# Substitutions in a nanobody against UPF0250 protein Galf_2081

The target is UPF0250 protein Galf_2081, from Betaproteobacteria: MNTTPQMPVIPESESLVEYPSDFPLKIFGLQHPELAQCVLEVVTRHAPDFEAASMEMRASKTAKYISLTCTIRATSRKQLDAVYQDLVDHPLVKMVL

The starting nanobody, numbered sequentially along its chain: QLQLVESGGGLVQAGGSMRLSCAASGTGIIGIWGWHRQAPGKQRELVARIDYMRATYDDSVKGRFTISRDNTKNTVYLQMNSLKVEDTAVYYCAALAVQLVGGIEIYDYWGQGTQVTVSS

This is the structural model for those sequences.
């Protein structure tokens, strides 16, 4: 449900972001066998130099959710907006920080 | 866990401006803030939403209301300009947050609400 034009991805309180830079995306989603692959596909589409082996995952033994950290080489505000948009729209993803 | 407290509501003349604030205290990382409102006899409706990257608005307030967040104060704001009588409602702050104790959990949190009354 789109109620506004596309807004900048970077928050209002952002600091100076230089490009290129390493930008950590923290993805929180359901503990599901396909989550990591889905996130990897989205991230690699927008940051083709992302190495899958560098993805970090955190969960507890009983966690319903997991977090994945993908540190990408961000090259522009437009790239960050696009990857964030595709991640937050994915059904298995609950939140991106 | 996480408590949300709204402030800034009250009485304002039509055409005027008002700023609502909502401060969070406790544990957790807030990823998404929202402002909702409920007018008498109506269902609660989402007014504005801001995640880490984007803000979105209900069509009825677009161009007049602005949501913003200050992560250093763990606070969200709603700047309301060009207020109309139909904006009269109780405004509620909401947050979707991650709690990390014993594993990852995601919860909705709500404030108690603040009354905004717009008189003509």
């Amino acid at each position: 449900m789109n109620t506004t034009p596309q807004m900048p991805v970077i928050p209002e309180s952002e600091s100076l972001v230089e490009y290129p830079s390493d930008f950590p995306l923290k993805i929180f989603g359901l503990q599901h066998p396909e989550l990591a692959q889905c996130v990897l596909e989205v991230v690699t589409r927008h940051a083709p130099d992302f190495e899958a082996a560098s993805m970090e995952m955190r969960a507890s033994k009983t966690a319903k959710y997991i977090s994945l950290t993908c540190t990408i080489r961000a090259t522009s505000r437009k790239q960050l907006d696009a990857v964030y948009q595709d991640l937050v729209d994915h059904p298995l993803v609950k939140m991106v920080l | 866990q996480l408590q949300l407290v709204e402030s800034g509501g009250g009485l304002v003349q039509a055409g005027g401006s008002m700023r609502l604030s909502c401060a969070a205290s406790g544990t957790g990382i807030i990823g998404i803030w929202g402002w909702h409102r409920q007018a008498p006899g109506k269902q609660r409706e989402l007014v504005a939403r801001i995640d880490y990257m984007r803000a979105t608005y209900d069509d009825s307030v677009k161009g007049r209301f602005t949501i913003s967040r200050d992560n250093t104060k763990n606070t969200v704001y709603l700047q309301m300009n060009s207020l109309k009588v139909e904006d009269t409602a109780v405004y509620y702050c909401a947050a979707l947050a991650v709690q990390l104790v014993g594993g990852i959990e995601i919860y909705d949190y709500w404030g108690q609400g603040t009354q905004v009354t717009v008189s003509s």

All structures and binding effects here are computed rather than measured, and they may be mistaken.

1. Which direction does the predicted affinity move with Y52W+G102L? Nowhere much; it stays about level. In the binder's CDR2, Tyr52 rests against target Tyr84 and Leu97 and hydrogen-bonds to Tyr84 through its backbone. The larger Trp52 keeps the packing but loses that bond as the pose shifts. Position 102 in CDR3 makes no lasting contact as either glycine or leucine. The starting design remains the template, the best design so far and the basis of the next step.

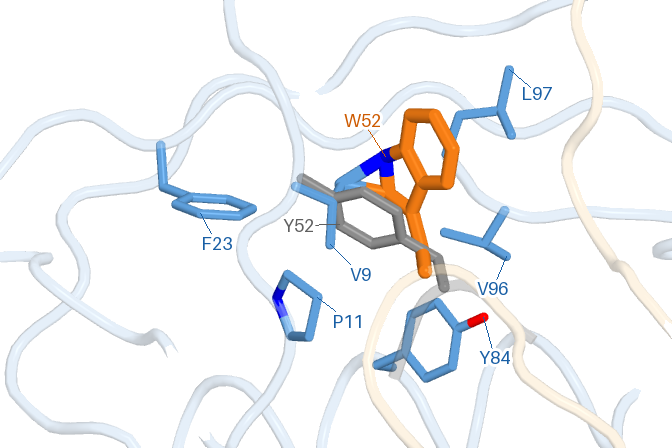
Y52W near target Tyr84, Val96 and Leu97, with the old side chain gray, the new one orange and target residues blue. Throughout, dashed lines are the polar contacts of just the one model drawn; the text follows the consensus of the predictions, so the two can differ.

2. Is modelled binding impaired by M53V? No, it's preserved. Met53 in CDR2 reaches target Val9, Phe23 and Tyr84, while the shorter valine sits against Tyr84 and Gln85 in a shifted pose. Binder Asp51 lets go of target Tyr84, and binder Arg54 trades its hydrogen bond to target Gln85 for a salt bridge with Asp89. These changes may roughly cancel, and the template is unchanged.

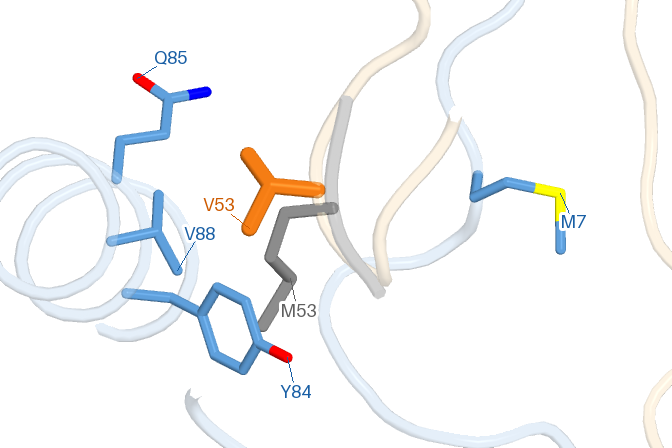
M53V near target Tyr84, Gln85 and Val88, with the old binder laid onto the new pose.

3. Is predicted binding gained or reduced with Y52D? Reduced. The substitution replaces the ring that lies against target Tyr84 and Leu97 with a short, negatively charged side chain. The variant cannot be placed reliably, so its contacts are unknown, but a carboxylate would plausibly be costly to bury beside these largely nonpolar groups. The template keeps Tyr52.

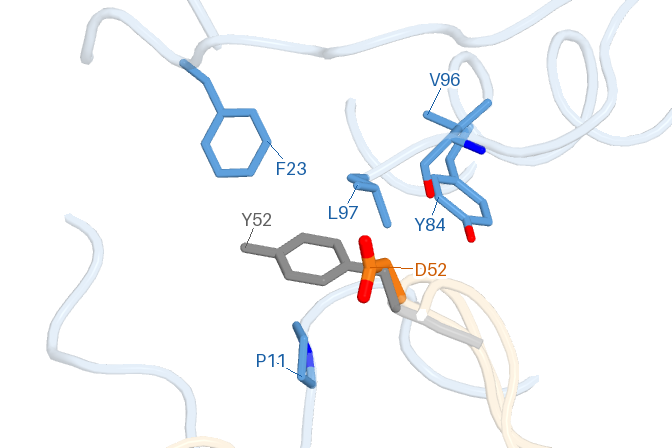
Y52D laid onto the template's pose, near target Phe23, Tyr84 and Leu97.

4. Would R54K+T56N hurt how this binder sticks to the target? No, it's predicted to have no real effect. Arg54 in CDR2 hydrogen-bonds to target Gln85, which lysine only grazes, and neither residue at binder position 56 makes steady contact. The pose shifts, costing binder Asp51 its hydrogen bond to target Tyr84 and binder Ile104 its contact with target Tyr65. These losses appear tolerable, but the pair is not carried forward.

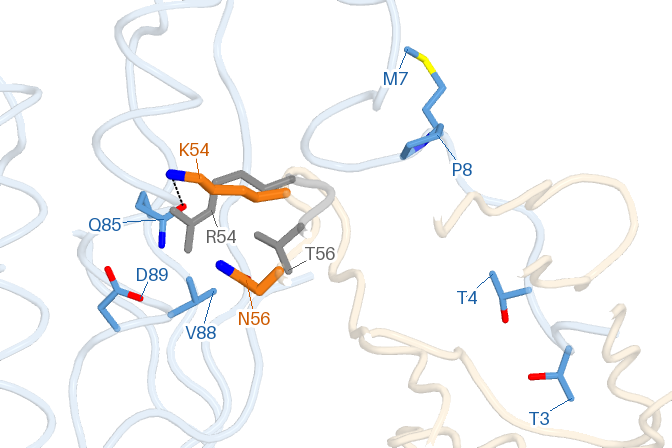
R54K+T56N, with target Met7, Gln85, Val88 and Asp89.

5. Does G103H make this nanobody a better binder? No, a worse one in the prediction. Gly103 in CDR3 only brushes target Ser60, and the histidine variant has no dependable pose, so the contacts do not explain the drop. Glycine may allow a loop shape that histidine disfavors, or there may be little room for a ring. The template retains glycine.

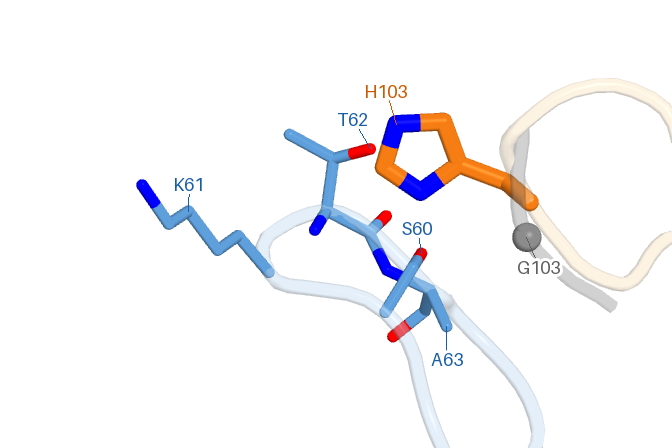
G103H laid onto the template's pose, beside target Ser60, Lys61, Thr62 and Ala63.

6. Which way does the computed affinity move with I29L+D51N? Nowhere; it stays put. In CDR1, Leu29 settles against target Leu97, which Ile29 hardly reaches. In CDR2, Asn51 gives up the packing and hydrogen bond that Asp51 has with target Tyr84 and merely skims Val88. As the pose adjusts, binder Leu96 gains target Lys94, while binder Tyr52 and Met53 lose target Leu97 and Tyr84, respectively. Gains may offset losses, and the template stands.

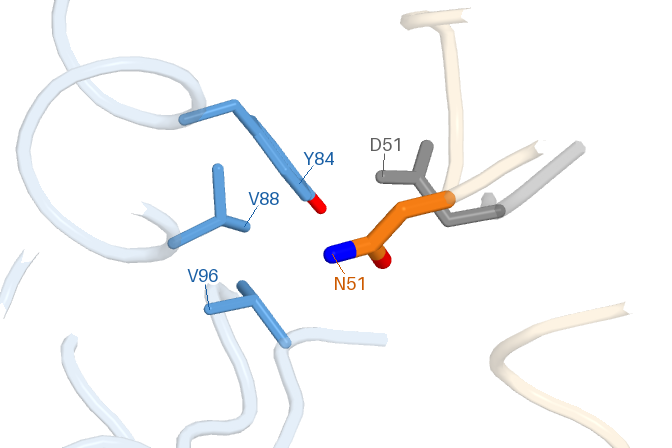
D51N, with target Tyr84, Val88 and Val96.

7. Is predicted binding impaired by I30R+L96I? Yes, impaired. Ile30 in CDR1 has no steady contact, whereas Leu96 in CDR3 leans on target Met95. No reliable pose emerges for the variant. Arginine could disturb CDR1, or isoleucine's branch near the backbone could spoil the fit against the methionine, but the two effects cannot be separated. Neither substitution is kept.

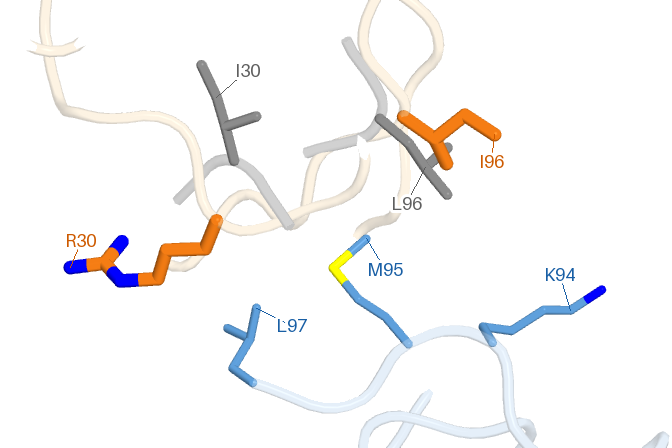
I30R+L96I laid onto the template's pose, near target Lys94, Met95 and Leu97.

8. Is modelled binding gained or reduced with V98Y? Reduced. Val98 in CDR3 fits against target Phe28 and Met95, a hydrophobic surface suited to a compact nonpolar side chain. Tyrosine may be too long or too polar for that space, although the variant's placement is too uncertain to show this. Val98 stays in the template.

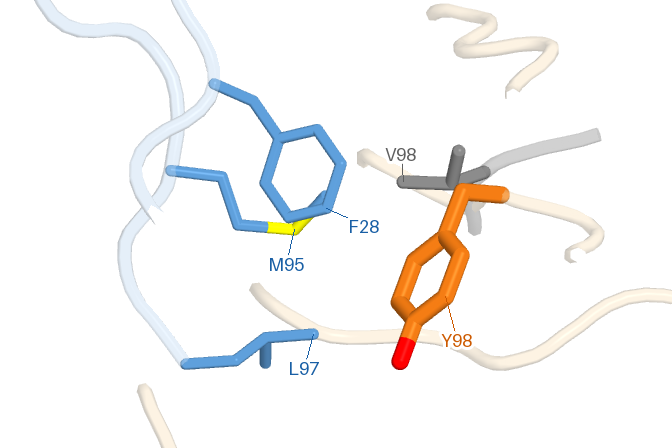
V98Y, with target Phe28, Met95 and Leu97.

9. Would I104W hurt how this binder sticks to the target? No, it's predicted to help a great deal. Ile104 in CDR3 lies along the target strand formed by Tyr65, Ile66 and Ser67. Tryptophan keeps these contacts and extends to target Phe28, Ala59 and Ser60. It also hydrogen-bonds to the backbone of Ala59, and its own backbone bonds with that of target Lys61. The broad indole, with its NH donor, seems well suited to a surface offering both aromatic rings and accessible backbone. In the shifted pose, binder Met53 meets target Asp81, binder Arg54 forms a salt bridge with target Asp89, and binder Glu105 hydrogen-bonds to target Ser60, though binder Ile106 leaves target Lys94. This variant becomes the template.

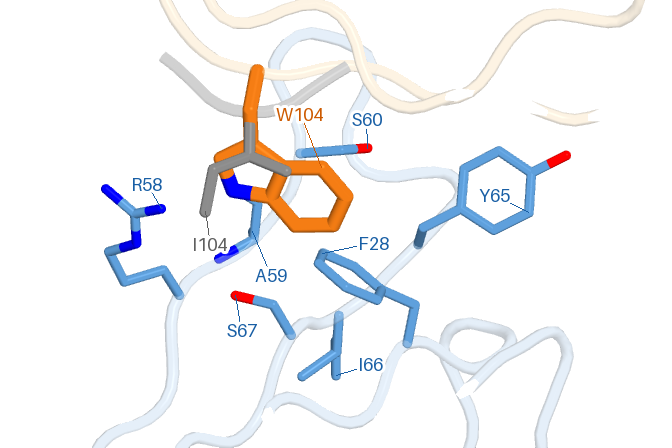
I104W among target Phe28, Ala59, Ser60, Tyr65 and Ser67, with the old binder laid onto the new pose.

10. Does I106W make the new template a better binder? No, it's predicted to be a far worse one. Ile106 in CDR3 now touches target Phe28, Tyr65 and Met95, and tryptophan adds Gly29 and Lys94. The pose moves, however. Although binder Trp104 gains hydrogen bonds, binder Met53 loses target Tyr84, binder Val98 loses target Met95, and binder Glu105 loses its bond to the backbone of target Lys61. The bulky ring may make room for itself at the expense of the wider interface. It is not kept.

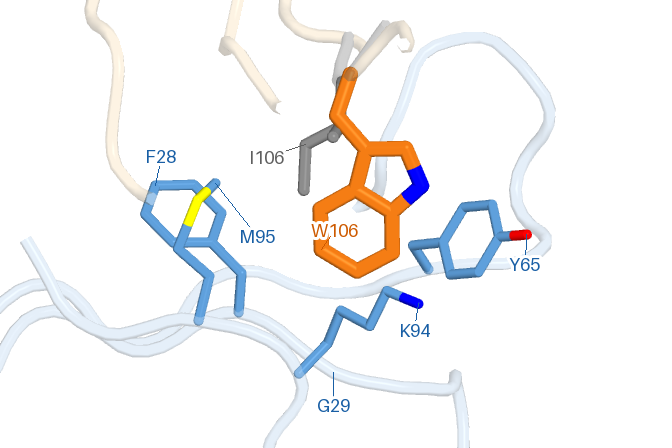
I106W, with target Phe28, Gly29, Tyr65, Lys94 and Met95.

11. Which direction does the predicted affinity move with I106L? Upward. Binder Leu106 keeps isoleucine's contacts with target Phe28 and Tyr65 and drops the one with Met95, so the contacts alone do not explain the gain. Leucine is the same size but branches farther from the backbone, which may let it sit more comfortably against the aromatic rings. Leu106 joins the template.

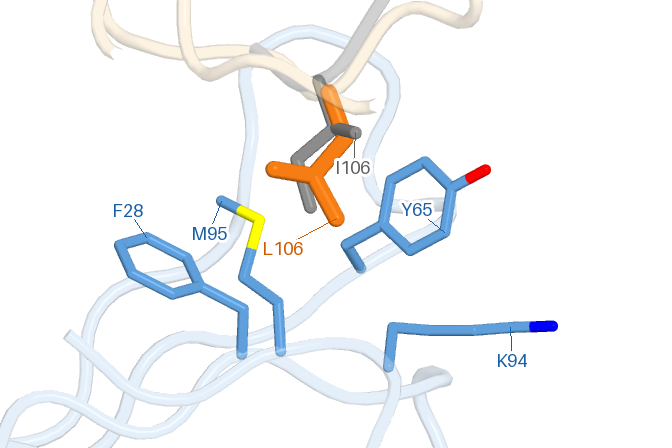
I106L, with target Phe28, Tyr65, Lys94 and Met95.

12. Is computed binding impaired by L106K? Yes, severely. Binder Leu106 presents a branched nonpolar surface to target Phe28 and Tyr65, whereas lysine brings a flexible chain with a charged tip. The variant has no trustworthy pose. A likely difficulty is placing a positive charge on a hydrophobic patch close to target Lys94. The template keeps leucine.

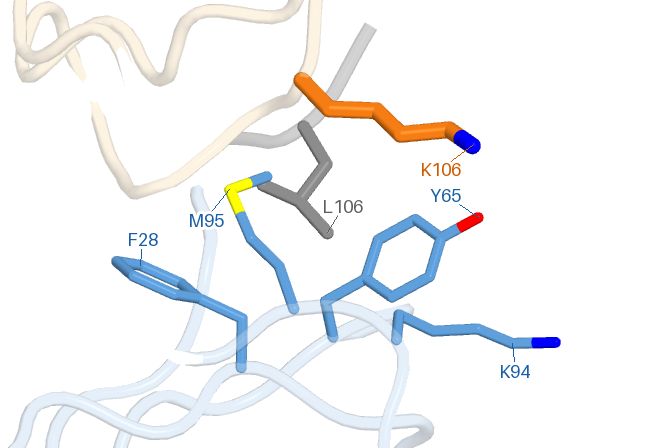
L106K, with target Phe28, Tyr65, Lys94 and Met95.

13. Is predicted binding gained or reduced with R54N? Neither; it's essentially unchanged. The salt bridge from binder Arg54 to target Asp89 gives way to a hydrogen bond from asparagine to Gln85 on the same target helix, and binder Val98 slips off target Phe28. As in step 4, position 54 seems to accept different polar side chains, so the salt bridge looks dispensable. Arg54 remains in the template.

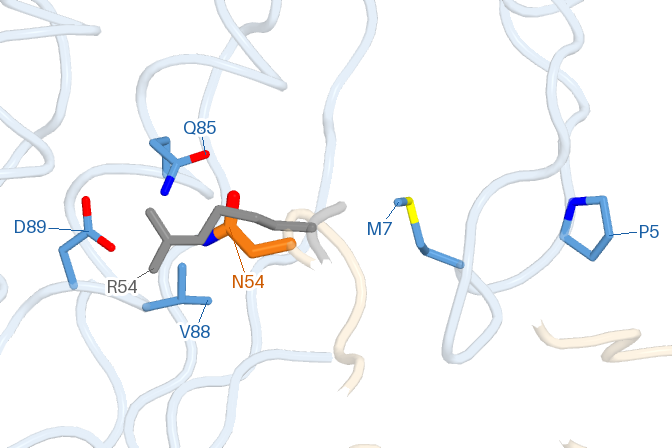
R54N, with target Gln85, Val88 and Asp89.

14. Would W104N hurt how this binder sticks to the target? Yes, it's predicted to hurt badly. Of all the contacts made by binder Trp104, asparagine retains only target Phe28, and the hydrogen bonds to the target backbone at Ala59 and Lys61 disappear. The pose shifts, binder Val101 loses its backbone bond to target Lys61, and binder Glu105 loses bonds to target Ser60 and Thr62. Some new packing elsewhere in CDR3 does not compensate. This suggests that the indole both covers the target and positions the surrounding loop. Trp104 stays.

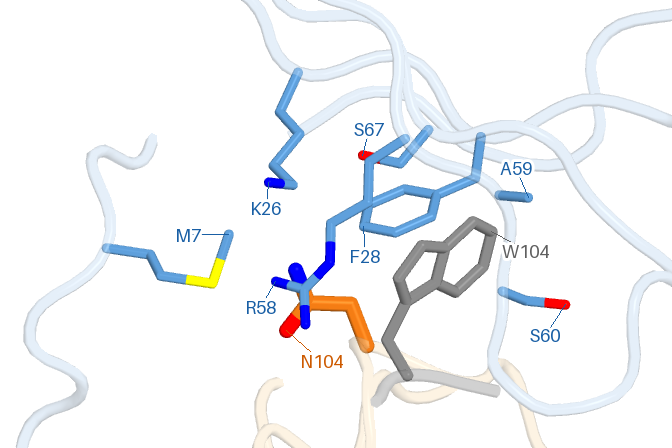
W104N, with target Phe28, Arg58, Ala59, Ser60 and Ser67.

15. Does Y52A make this nanobody a better binder? No, it's predicted to be little different. In the current template, binder Tyr52 rests only on target Leu97. Alanine, in a shifted pose, meets target Tyr84 instead and hydrogen-bonds to it through the backbone, which requires no large side chain. Binder Arg54 gains a bond to target Gln85, while binder Val98 loses target Phe28. The ring at position 52 appears unnecessary, but the template is left as it is.

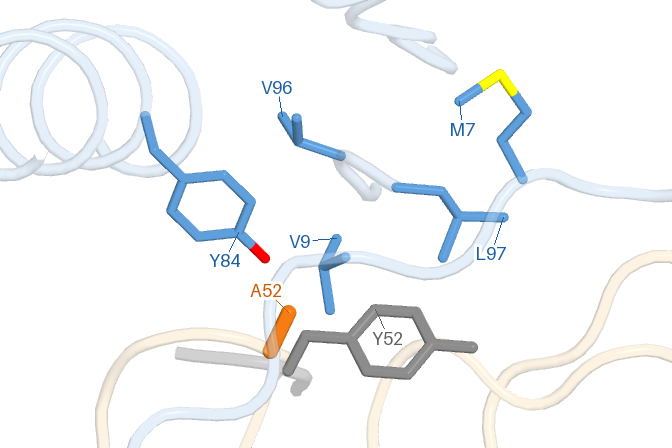
Y52A, with target Tyr84, Val96 and Leu97.

16. Which way does the modelled affinity move with Y52L+L100Y? Upward. As the pose adjusts, binder Leu52 keeps tyrosine's contact with target Leu97 and adds both packing and a backbone hydrogen bond with target Tyr84. In CDR3, Leu100 has no steady contact, while Tyr100 lightly touches target Lys26 and Phe28. A closer hydrophobic fit in CDR2, the new ring at the edge of the interface, or both could be responsible. Both substitutions enter the template.

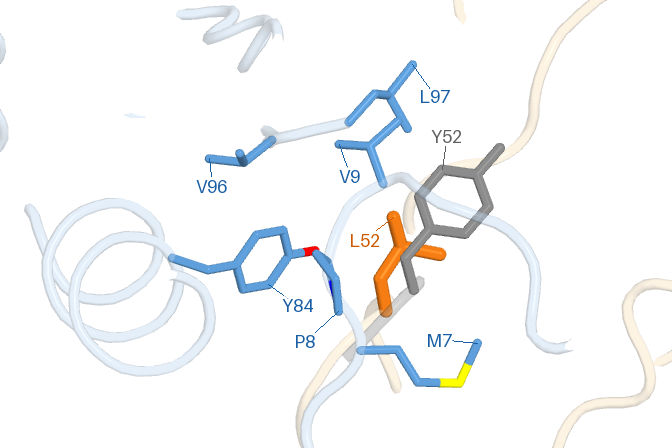
Y52L, with target Val9, Tyr84, Val96 and Leu97.

17. Is predicted binding impaired by L52T? No, it's preserved. Binder Thr52 gives up leucine's backbone hydrogen bond and its packing with target Tyr84 and Leu97, leaving only glancing contacts with target Met7, Pro8, Val9, Tyr84 and Val96. Close packing at position 52 therefore seems optional. That hints at a role for binder Tyr100 in step 16, although L100Y is never tested alone. The template keeps Leu52.

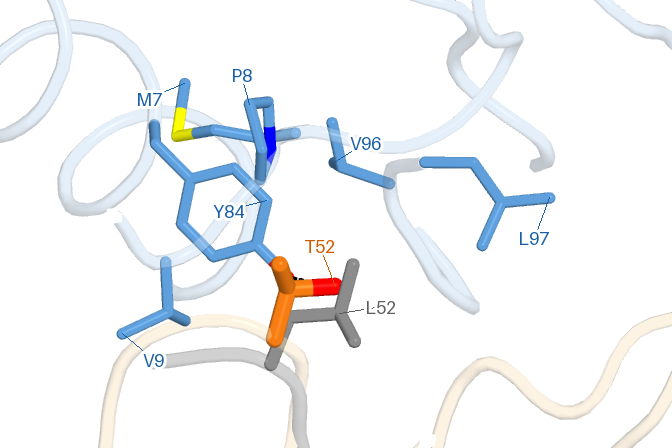
L52T, with target Met7, Pro8, Val9, Tyr84 and Val96.

The best design overall comes from step 16 and carries Y52L+L100Y+I104W+I106L. It has a confidently modelled interface and is predicted to bind far better than the starting nanobody.

Its sequence is: QLQLVESGGGLVQAGGSMRLSCAASGTGIIGIWGWHRQAPGKQRELVARIDLMRATYDDSVKGRFTISRDNTKNTVYLQMNSLKVEDTAVYYCAALAVQYVGGWELYDYWGQGTQVTVSS

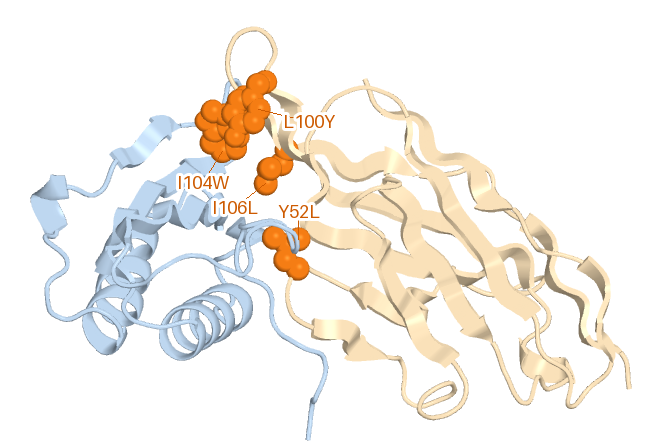
The final complex, with the target pale blue, the binder pale orange and the side chains that differ from the start as orange spheres.

Against this target, the predictions favor an interface carried mainly by CDR3. They favor tryptophan at binder position 104, where it spans target Phe28, Ala59, Ser60 and Tyr65 through Ser67 and bonds to the target backbone. Nearby, they favor moderately sized nonpolar residues: leucine at 106 against target Phe28 and Tyr65, and valine at 98 against target Phe28 and Met95. In the final model, binder Leu96 lies against target Lys94 and Met95, and binder Glu105, which is never varied, hydrogen-bonds to the target loop from Ser60 to Thr62.

CDR2, facing the target helix around Tyr84, is more permissive. Position 52 accepts uncharged residues of various sizes, 53 takes methionine or valine, and 54 takes several polar side chains.

The predictions argue against aspartate at binder position 52, tyrosine at 98, histidine in place of Gly103, and the pair I30R+L96I. The largest predicted losses come from shrinking Trp104 to asparagine and from putting either lysine's charge or tryptophan's bulk at position 106.